The binder covered a largely helical surface of its target, a HEAT repeat domain-containing protein from an unclassified Candidatus Micrarchaeota archaeon. Valines, aromatic residues and charged side chains lay close together there, and the 63-residue minibinder met them with two helices, a loop and a short strand. All structures here were computed, and every verdict on binding came from assessing those models rather than from measurement.

Target sequence: MKNPEVERVVKRLSALDKAVKSRSLPKVVAFLEPHEHWVVRYTALQELAEPPFNRNAVEHFKAALKDDYQRVRYAAVEALYEYRTAYAFRALDNSANAGDAHTVKAVVRIKEAGLKNWLKKIGVKEGLI

Starting binder: MSRKDLKRMYERYRRRLRIFEANATVSDPGDPSDDDDEFTREEYDFLREALVEYIEELEEMLA

Structure prediction before any mutation:
Amino acid sequence: MKNPEVERVVKRLSALDKAVKSRSLPKVVAFLEPHEHWVVRYTALQELAEPPFNRNAVEHFKAALKDDYQRVRYAAVEALYEYRTAYAFRALDNSANAGDAHTVKAVVRIKEAGLKNWLKKIGVKEGLI
Amino acid sequence: MSRKDLKRMYERYRRRLRIFEANATVSDPGDPSDDDDEFTREEYDFLREALVEYIEELEEMLA
């Protein structure tokens, strides 16, 4: 039998995808509300970090830095980082999409290293989010 | 959602699962690491299960 809580989250992910397809920023932002499961809020931030939403989502990323849940706060930091570095990582992502698992791993490692350096540069300590 | 939209979502979530499984780290319960990018075992398992189940639903819709 499947976990009922996981099933509820999966239904919310399906609803999130419909909101993303509608290209409506307010509809996607609604999935960041505190009553949503942390996985739903986490995934909504990943969606907001993508075009076409990303140019208008910065204030929502900043608000999510205050989320009650640590994983969501970290996703908000990643979204702010991805917003800043999108051009650099787009070239690497194109190579990873054409490449093998090693290329995918390398792209993720480069992004993680850049994120850690950026957090240190702006004074955000890992335990404070 | 159209079949084209479902296929795009399916590929998106498959990519998310690949990246997650390749690179997510799980904190050791006894390690007081300050590394906020680490998942607890419970978080890792829940997120992975949610991704796998949603991917399976998308596959069924595309079948």

Mutations always refer to the binder, and each mutant was made from and compared with the running best, initially the starting design.

## Mutant 1: R12T and E53A

For predicted binding, R12T with E53A was neutral. In the binder's first helix, threonine gave up a salt bridge to target E47. In the second, alanine only grazed target V6 and V10, where glutamate had rested against K2 and V10. New contacts from the binder's loop to target H102 may have compensated. The starting design stayed.

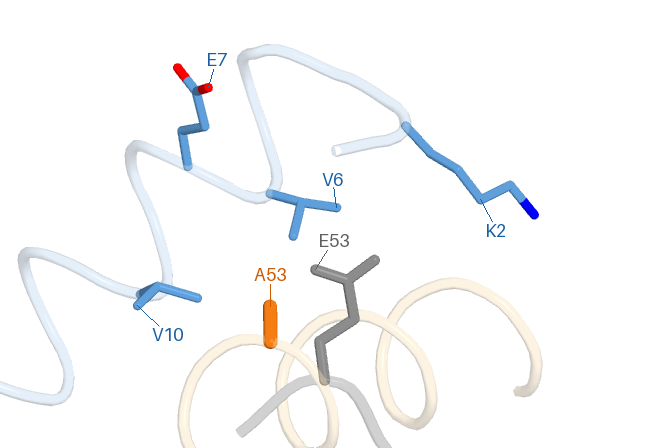
E53A near target K2, V6 and V10, with the old side chain gray, the new one orange and target residues blue. The close-ups each come from a single predicted structure, whose polar contacts are dashed; only those that persist from model to model count as bonds in the text.

## Mutant 2: F46Q

Per the model, F46Q severely impaired recognition of the target. The phenylalanine, in the second helix, had nestled among target E5, V6, V9, H37 and V39. Glutamine offered only a hydrogen bond to target W38, apparently a poor exchange for an aromatic ring against a largely nonpolar patch.

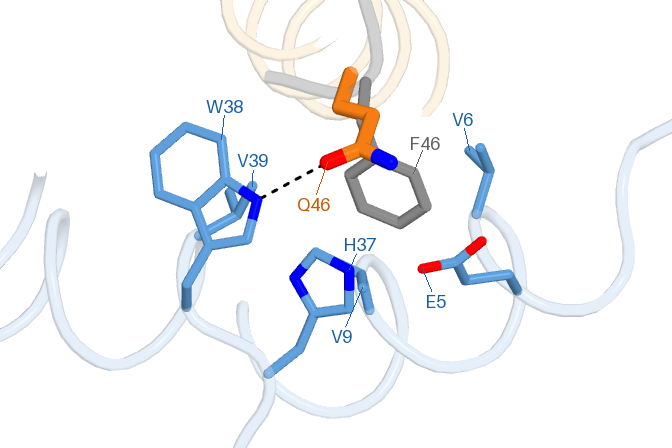
F46Q among target V6, V9, H37, W38 and V39.

## Mutant 3: A22V and E43R

With A22V and E43R, predicted binding went sharply downward, and no reliable pose emerged. Binder A22 had made no lasting contact, whereas E43, in the second helix, had touched target W38, hydrogen-bonded to Y69 and formed a salt bridge with R71. Placing arginine opposite arginine was the likelier problem, although the pair did not isolate it.

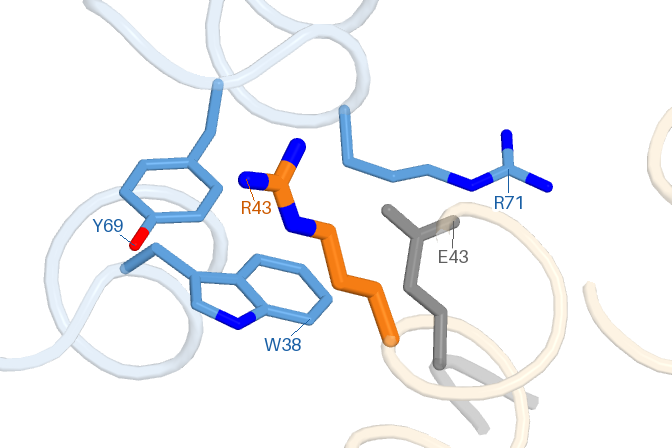
E43R with target W38, Y69 and R71.

## Mutant 4: A22K and E38Y

Swapped into the running best, A22K and E38Y left predicted binding about the same and were not retained. Binder position 22 still had no steady partner. Strand position 38 kept its hydrogen bond to target R71, a backbone interaction that did not require a particular side chain.

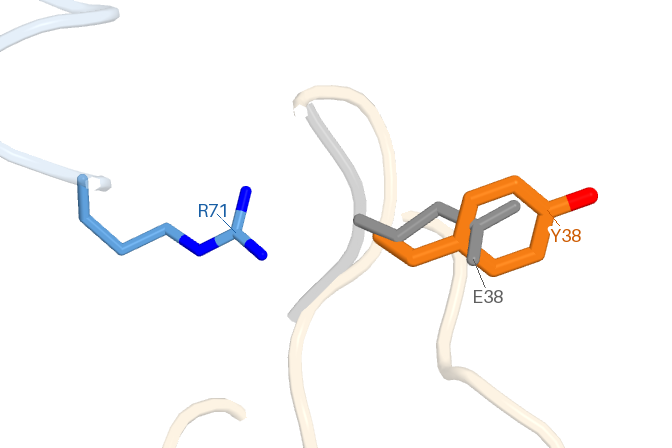
E38Y beside target R71, with the old binder laid onto the new pose.

## Mutant 5: E57S

For modelled binding, E57S was neutral. This second-helix glutamate had only brushed target V10, so little was lost when serine made no steady contact. Binder D36 also picked up contacts with target A106. The running best was unchanged.

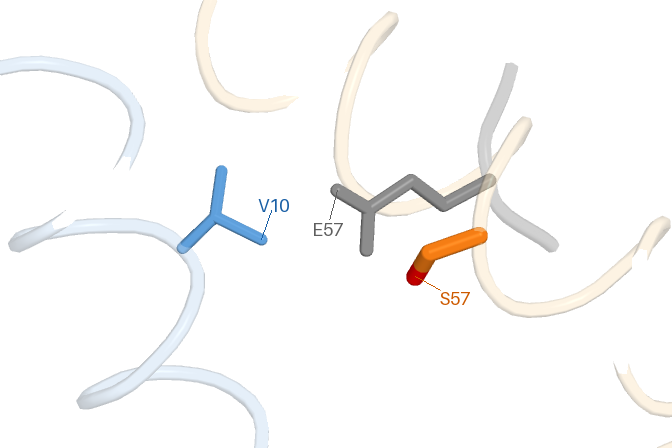
E57S near target V10.

## Mutant 6: Y54R

According to the model, Y54R enhanced recognition of the target. The second-helix tyrosine had lain against target V10, L13, S14 and D17, hydrogen-bonding to the last. Arginine lost L13 but kept V10 and S14, and formed a salt bridge with D17. Its long chain plausibly preserved enough packing while its tip complemented the acid. This mutant became the running best.

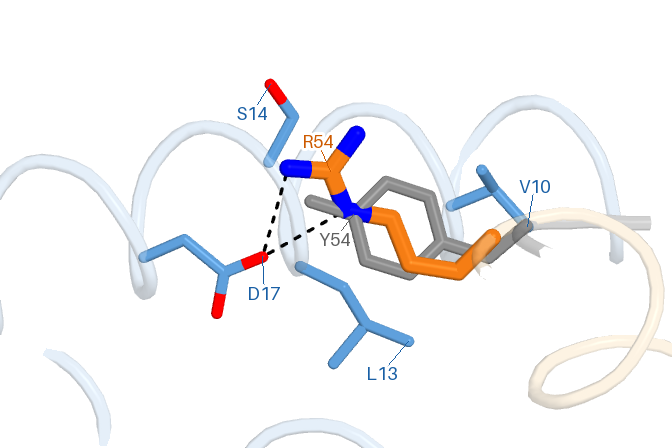
Y54R with target V10, L13, S14 and D17.

## Mutant 7: Y13H

With Y13H, predicted binding moved in neither direction. Histidine, in the first helix, both touched and hydrogen-bonded to target D17, as tyrosine had, suggesting that either polar ring could serve. Binder R16 gained a salt bridge to target E50, but the mutation was not carried forward.

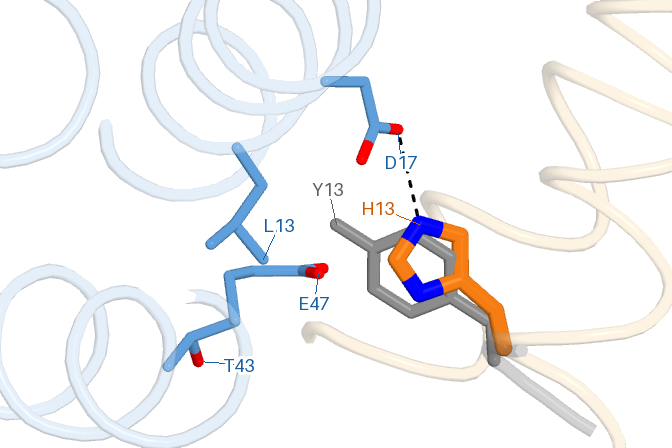
Y13H with target L13, D17, T43 and E47.

## Mutant 8: M9R and D36P

Introduced into the running best, M9R and D36P boosted predicted binding. Methionine in the first helix had simply rested on target D17; arginine kept that contact and added salt bridges to D17 and E47. In the loop, proline traded aspartate's backbone hydrogen bond to target R71 and contact with A106 for packing against Y74 and I110. Binder S33 gained a backbone hydrogen bond to target Y74, while a few contacts elsewhere disappeared.

Charge pairing and nonpolar packing were both plausible contributors, and this comparison could not separate them. Both mutations joined Y54R in the running best.

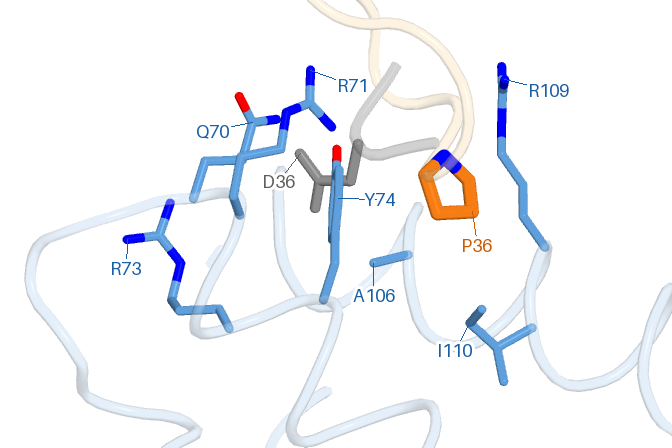
D36P with target R71, Y74, A106 and I110.

## Mutant 9: R12A and R54M

For predicted binding, R12A with R54M was strongly detrimental. Alanine lost the salt bridge to target E47. Methionine touched target V10 and L13 but offered D17 no polar partner, and binder M1 lost its contacts with target D17 and K18. Because R12 had been replaced without evident cost in mutant 1, suspicion fell more on position 54, though that earlier test had a different background.

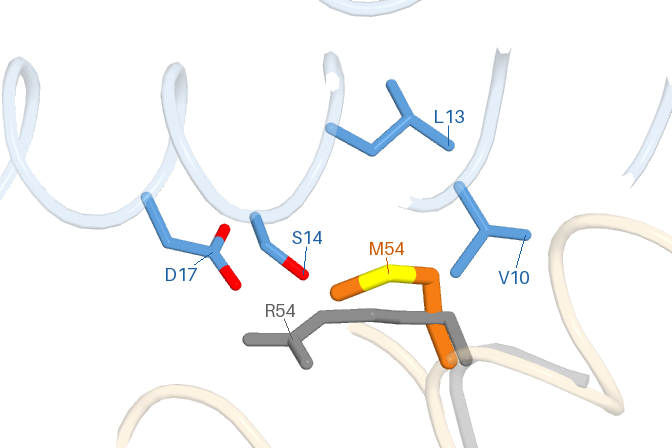
R54M with target V10, L13, S14 and D17.

## Mutant 10: R9H and E53H

Per the model, R9H with E53H impaired recognition of the target. Binder H9 touched target D17 and V20 but lacked both of arginine's salt bridges. H53 went from glutamate's marginal contacts to a hydrogen bond with target E7 and packing on V10. Those gains probably failed to repay the lost charge pairs, although neither mutation was tested alone.

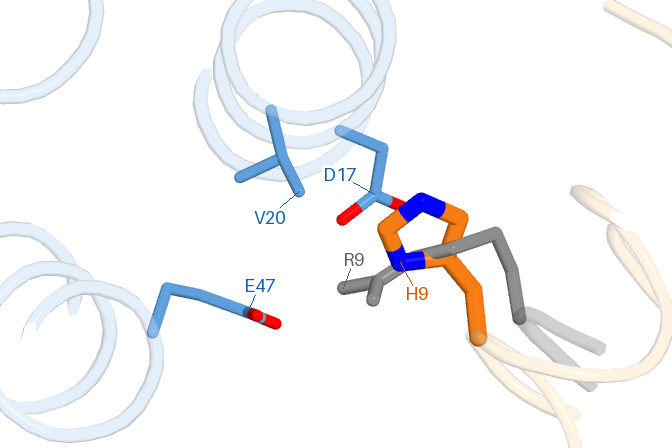
R9H with target D17, V20 and E47.

## Mutant 11: A50M

With A50M, computed binding went steeply downward. This second-helix alanine had lightly touched target V6, V9, V10, L13 and V39. Methionine packed only against L13, while binder M1 and D5 lost contacts with target D17, K18 and K21. The larger side chain probably crowded a close fit and shifted the binder. Light contacts evidently did not imply spare room.

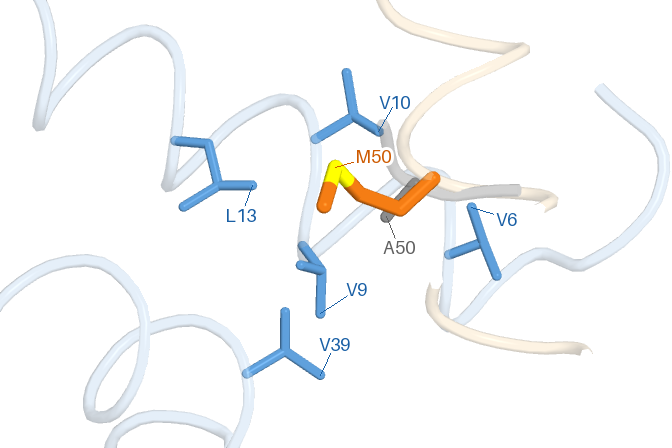
A50M among target V6, V9, V10, L13 and V39.

## Mutant 12: I19T and S33P

Placed in the running best, I19T and S33P did not appreciably alter predicted binding. Binder position 19 had no stable target contact with either residue. In the loop, proline lost serine's backbone hydrogen bond to target Y74 and only skimmed Q70, Y74 and I129, so that bond appeared dispensable. Neither mutation was kept.

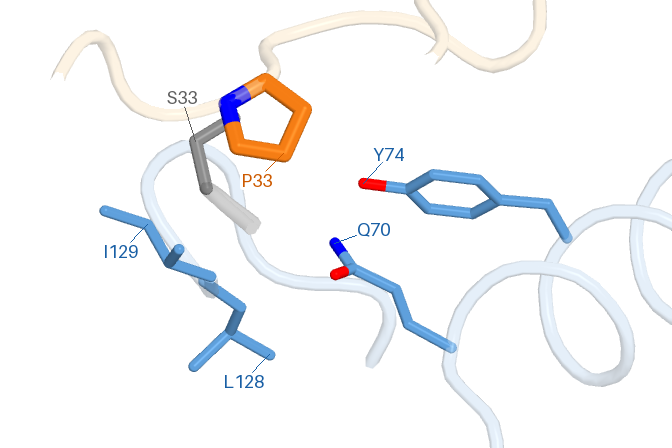
S33P near target Q70, Y74 and I129.

## Mutant 13: E57R

For expected binding, E57R was detrimental. In the running best, this glutamate lay against target V10; arginine instead brought positive charge close to target K2. Since serine had been tolerated here earlier, repulsion was a better explanation than the loss of glutamate itself.

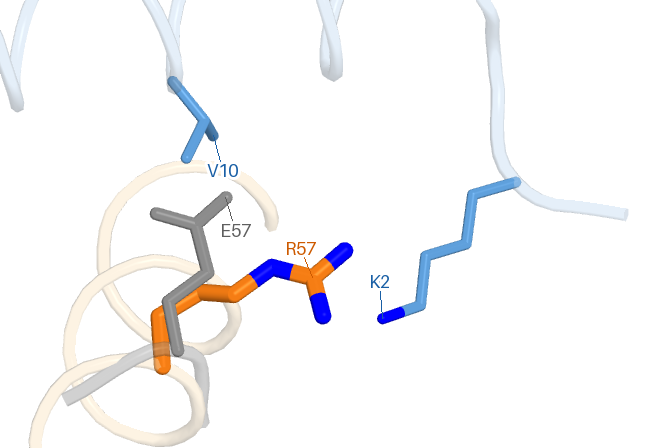
E57R near target K2 and V10.

## Mutant 14: E43Y

In the model, E43Y badly impaired recognition of the target, leaving no trustworthy pose. Tyrosine could not reproduce glutamate's salt bridge to target R71, and its bulk may have fitted poorly beside W38 and Y69. This single mutation supported the inference from mutant 3 that binder E43 was an anchor.

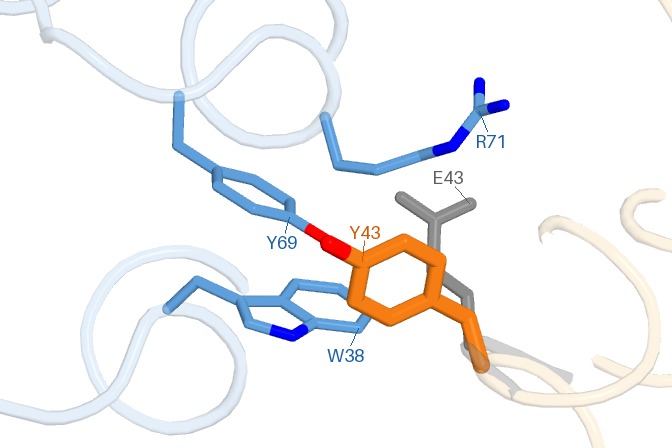
E43Y with target W38, Y69 and R71, the mutant laid onto the earlier design's pose.

## Mutant 15: Y13N

With Y13N, the direction of predicted binding was downward. Asparagine lost both the packing and the hydrogen bond with target D17, and binder M1 lost contact with target K18. Histidine had preserved both D17 interactions, so polarity alone seemed insufficient: the position probably needed a ring's reach and surface.

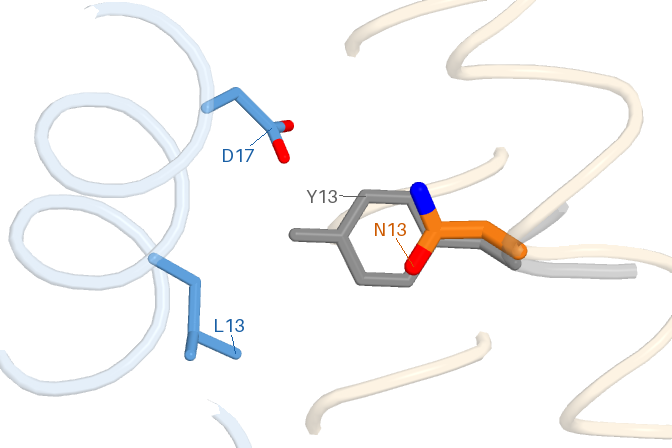
Y13N near target L13 and D17.

## Mutant 16: R9Q and S33P

Swapped into the running best, R9Q and S33P weakened predicted binding. Glutamine still touched target D17 and hydrogen-bonded to its backbone, but the salt bridges to D17 and E47 were gone. Binder P33 retained the backbone hydrogen bond to target Y74 this time. As S33P had been tolerated in mutant 12, the lost charge at position 9 was the likelier cause, consistent with mutant 10.

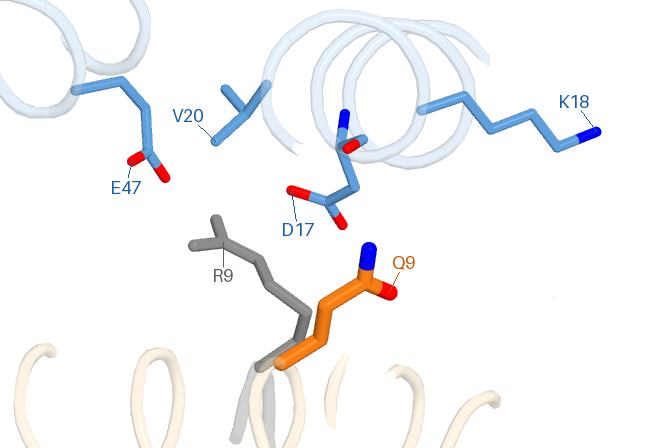
R9Q with target D17, K18, V20 and E47.

## What the target favored

The best design overall was mutant 8, carrying M9R, D36P and Y54R. It had a confidently modelled interface and was predicted to bind better than the start.

Final binder: MSRKDLKRRYERYRRRLRIFEANATVSDPGDPSDDPDEFTREEYDFLREALVERIEELEEMLA

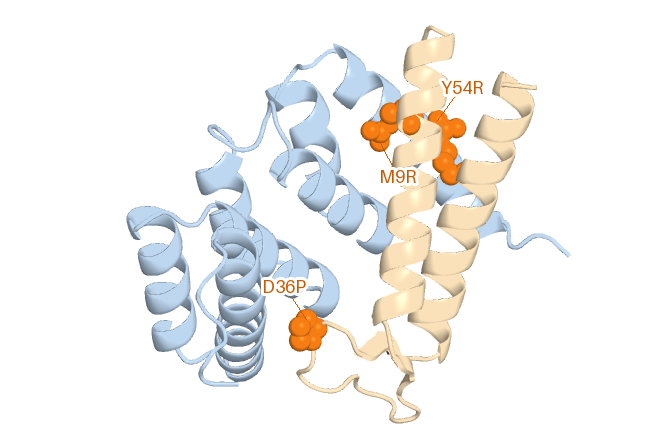
The final complex, with the target pale blue, the binder pale orange and side chains that differ from the start as orange spheres.

The predictions favored a second helix with an aromatic F46 against the target's V6, V9 and V39, a small A50 beside that patch, and an acidic E43 facing target R71 and Y69. Around target D17, they favored arginine at binder positions 9 and 54, with the former also reaching target E47, and a hydrogen-bonding ring, tyrosine or histidine, at position 13. Binder P36 fitted against target Y74 and I110, though its separate contribution remained unknown. Binder positions 19, 22, 33 and 38 appeared permissive.

The changes to avoid, according to these models, were glutamine in place of the ring at binder position 46, bulk at 50, loss of the acid at 43, a short polar residue at 13, neutral replacements for the arginines at 9 and 54, and positive charge at 57, near target K2.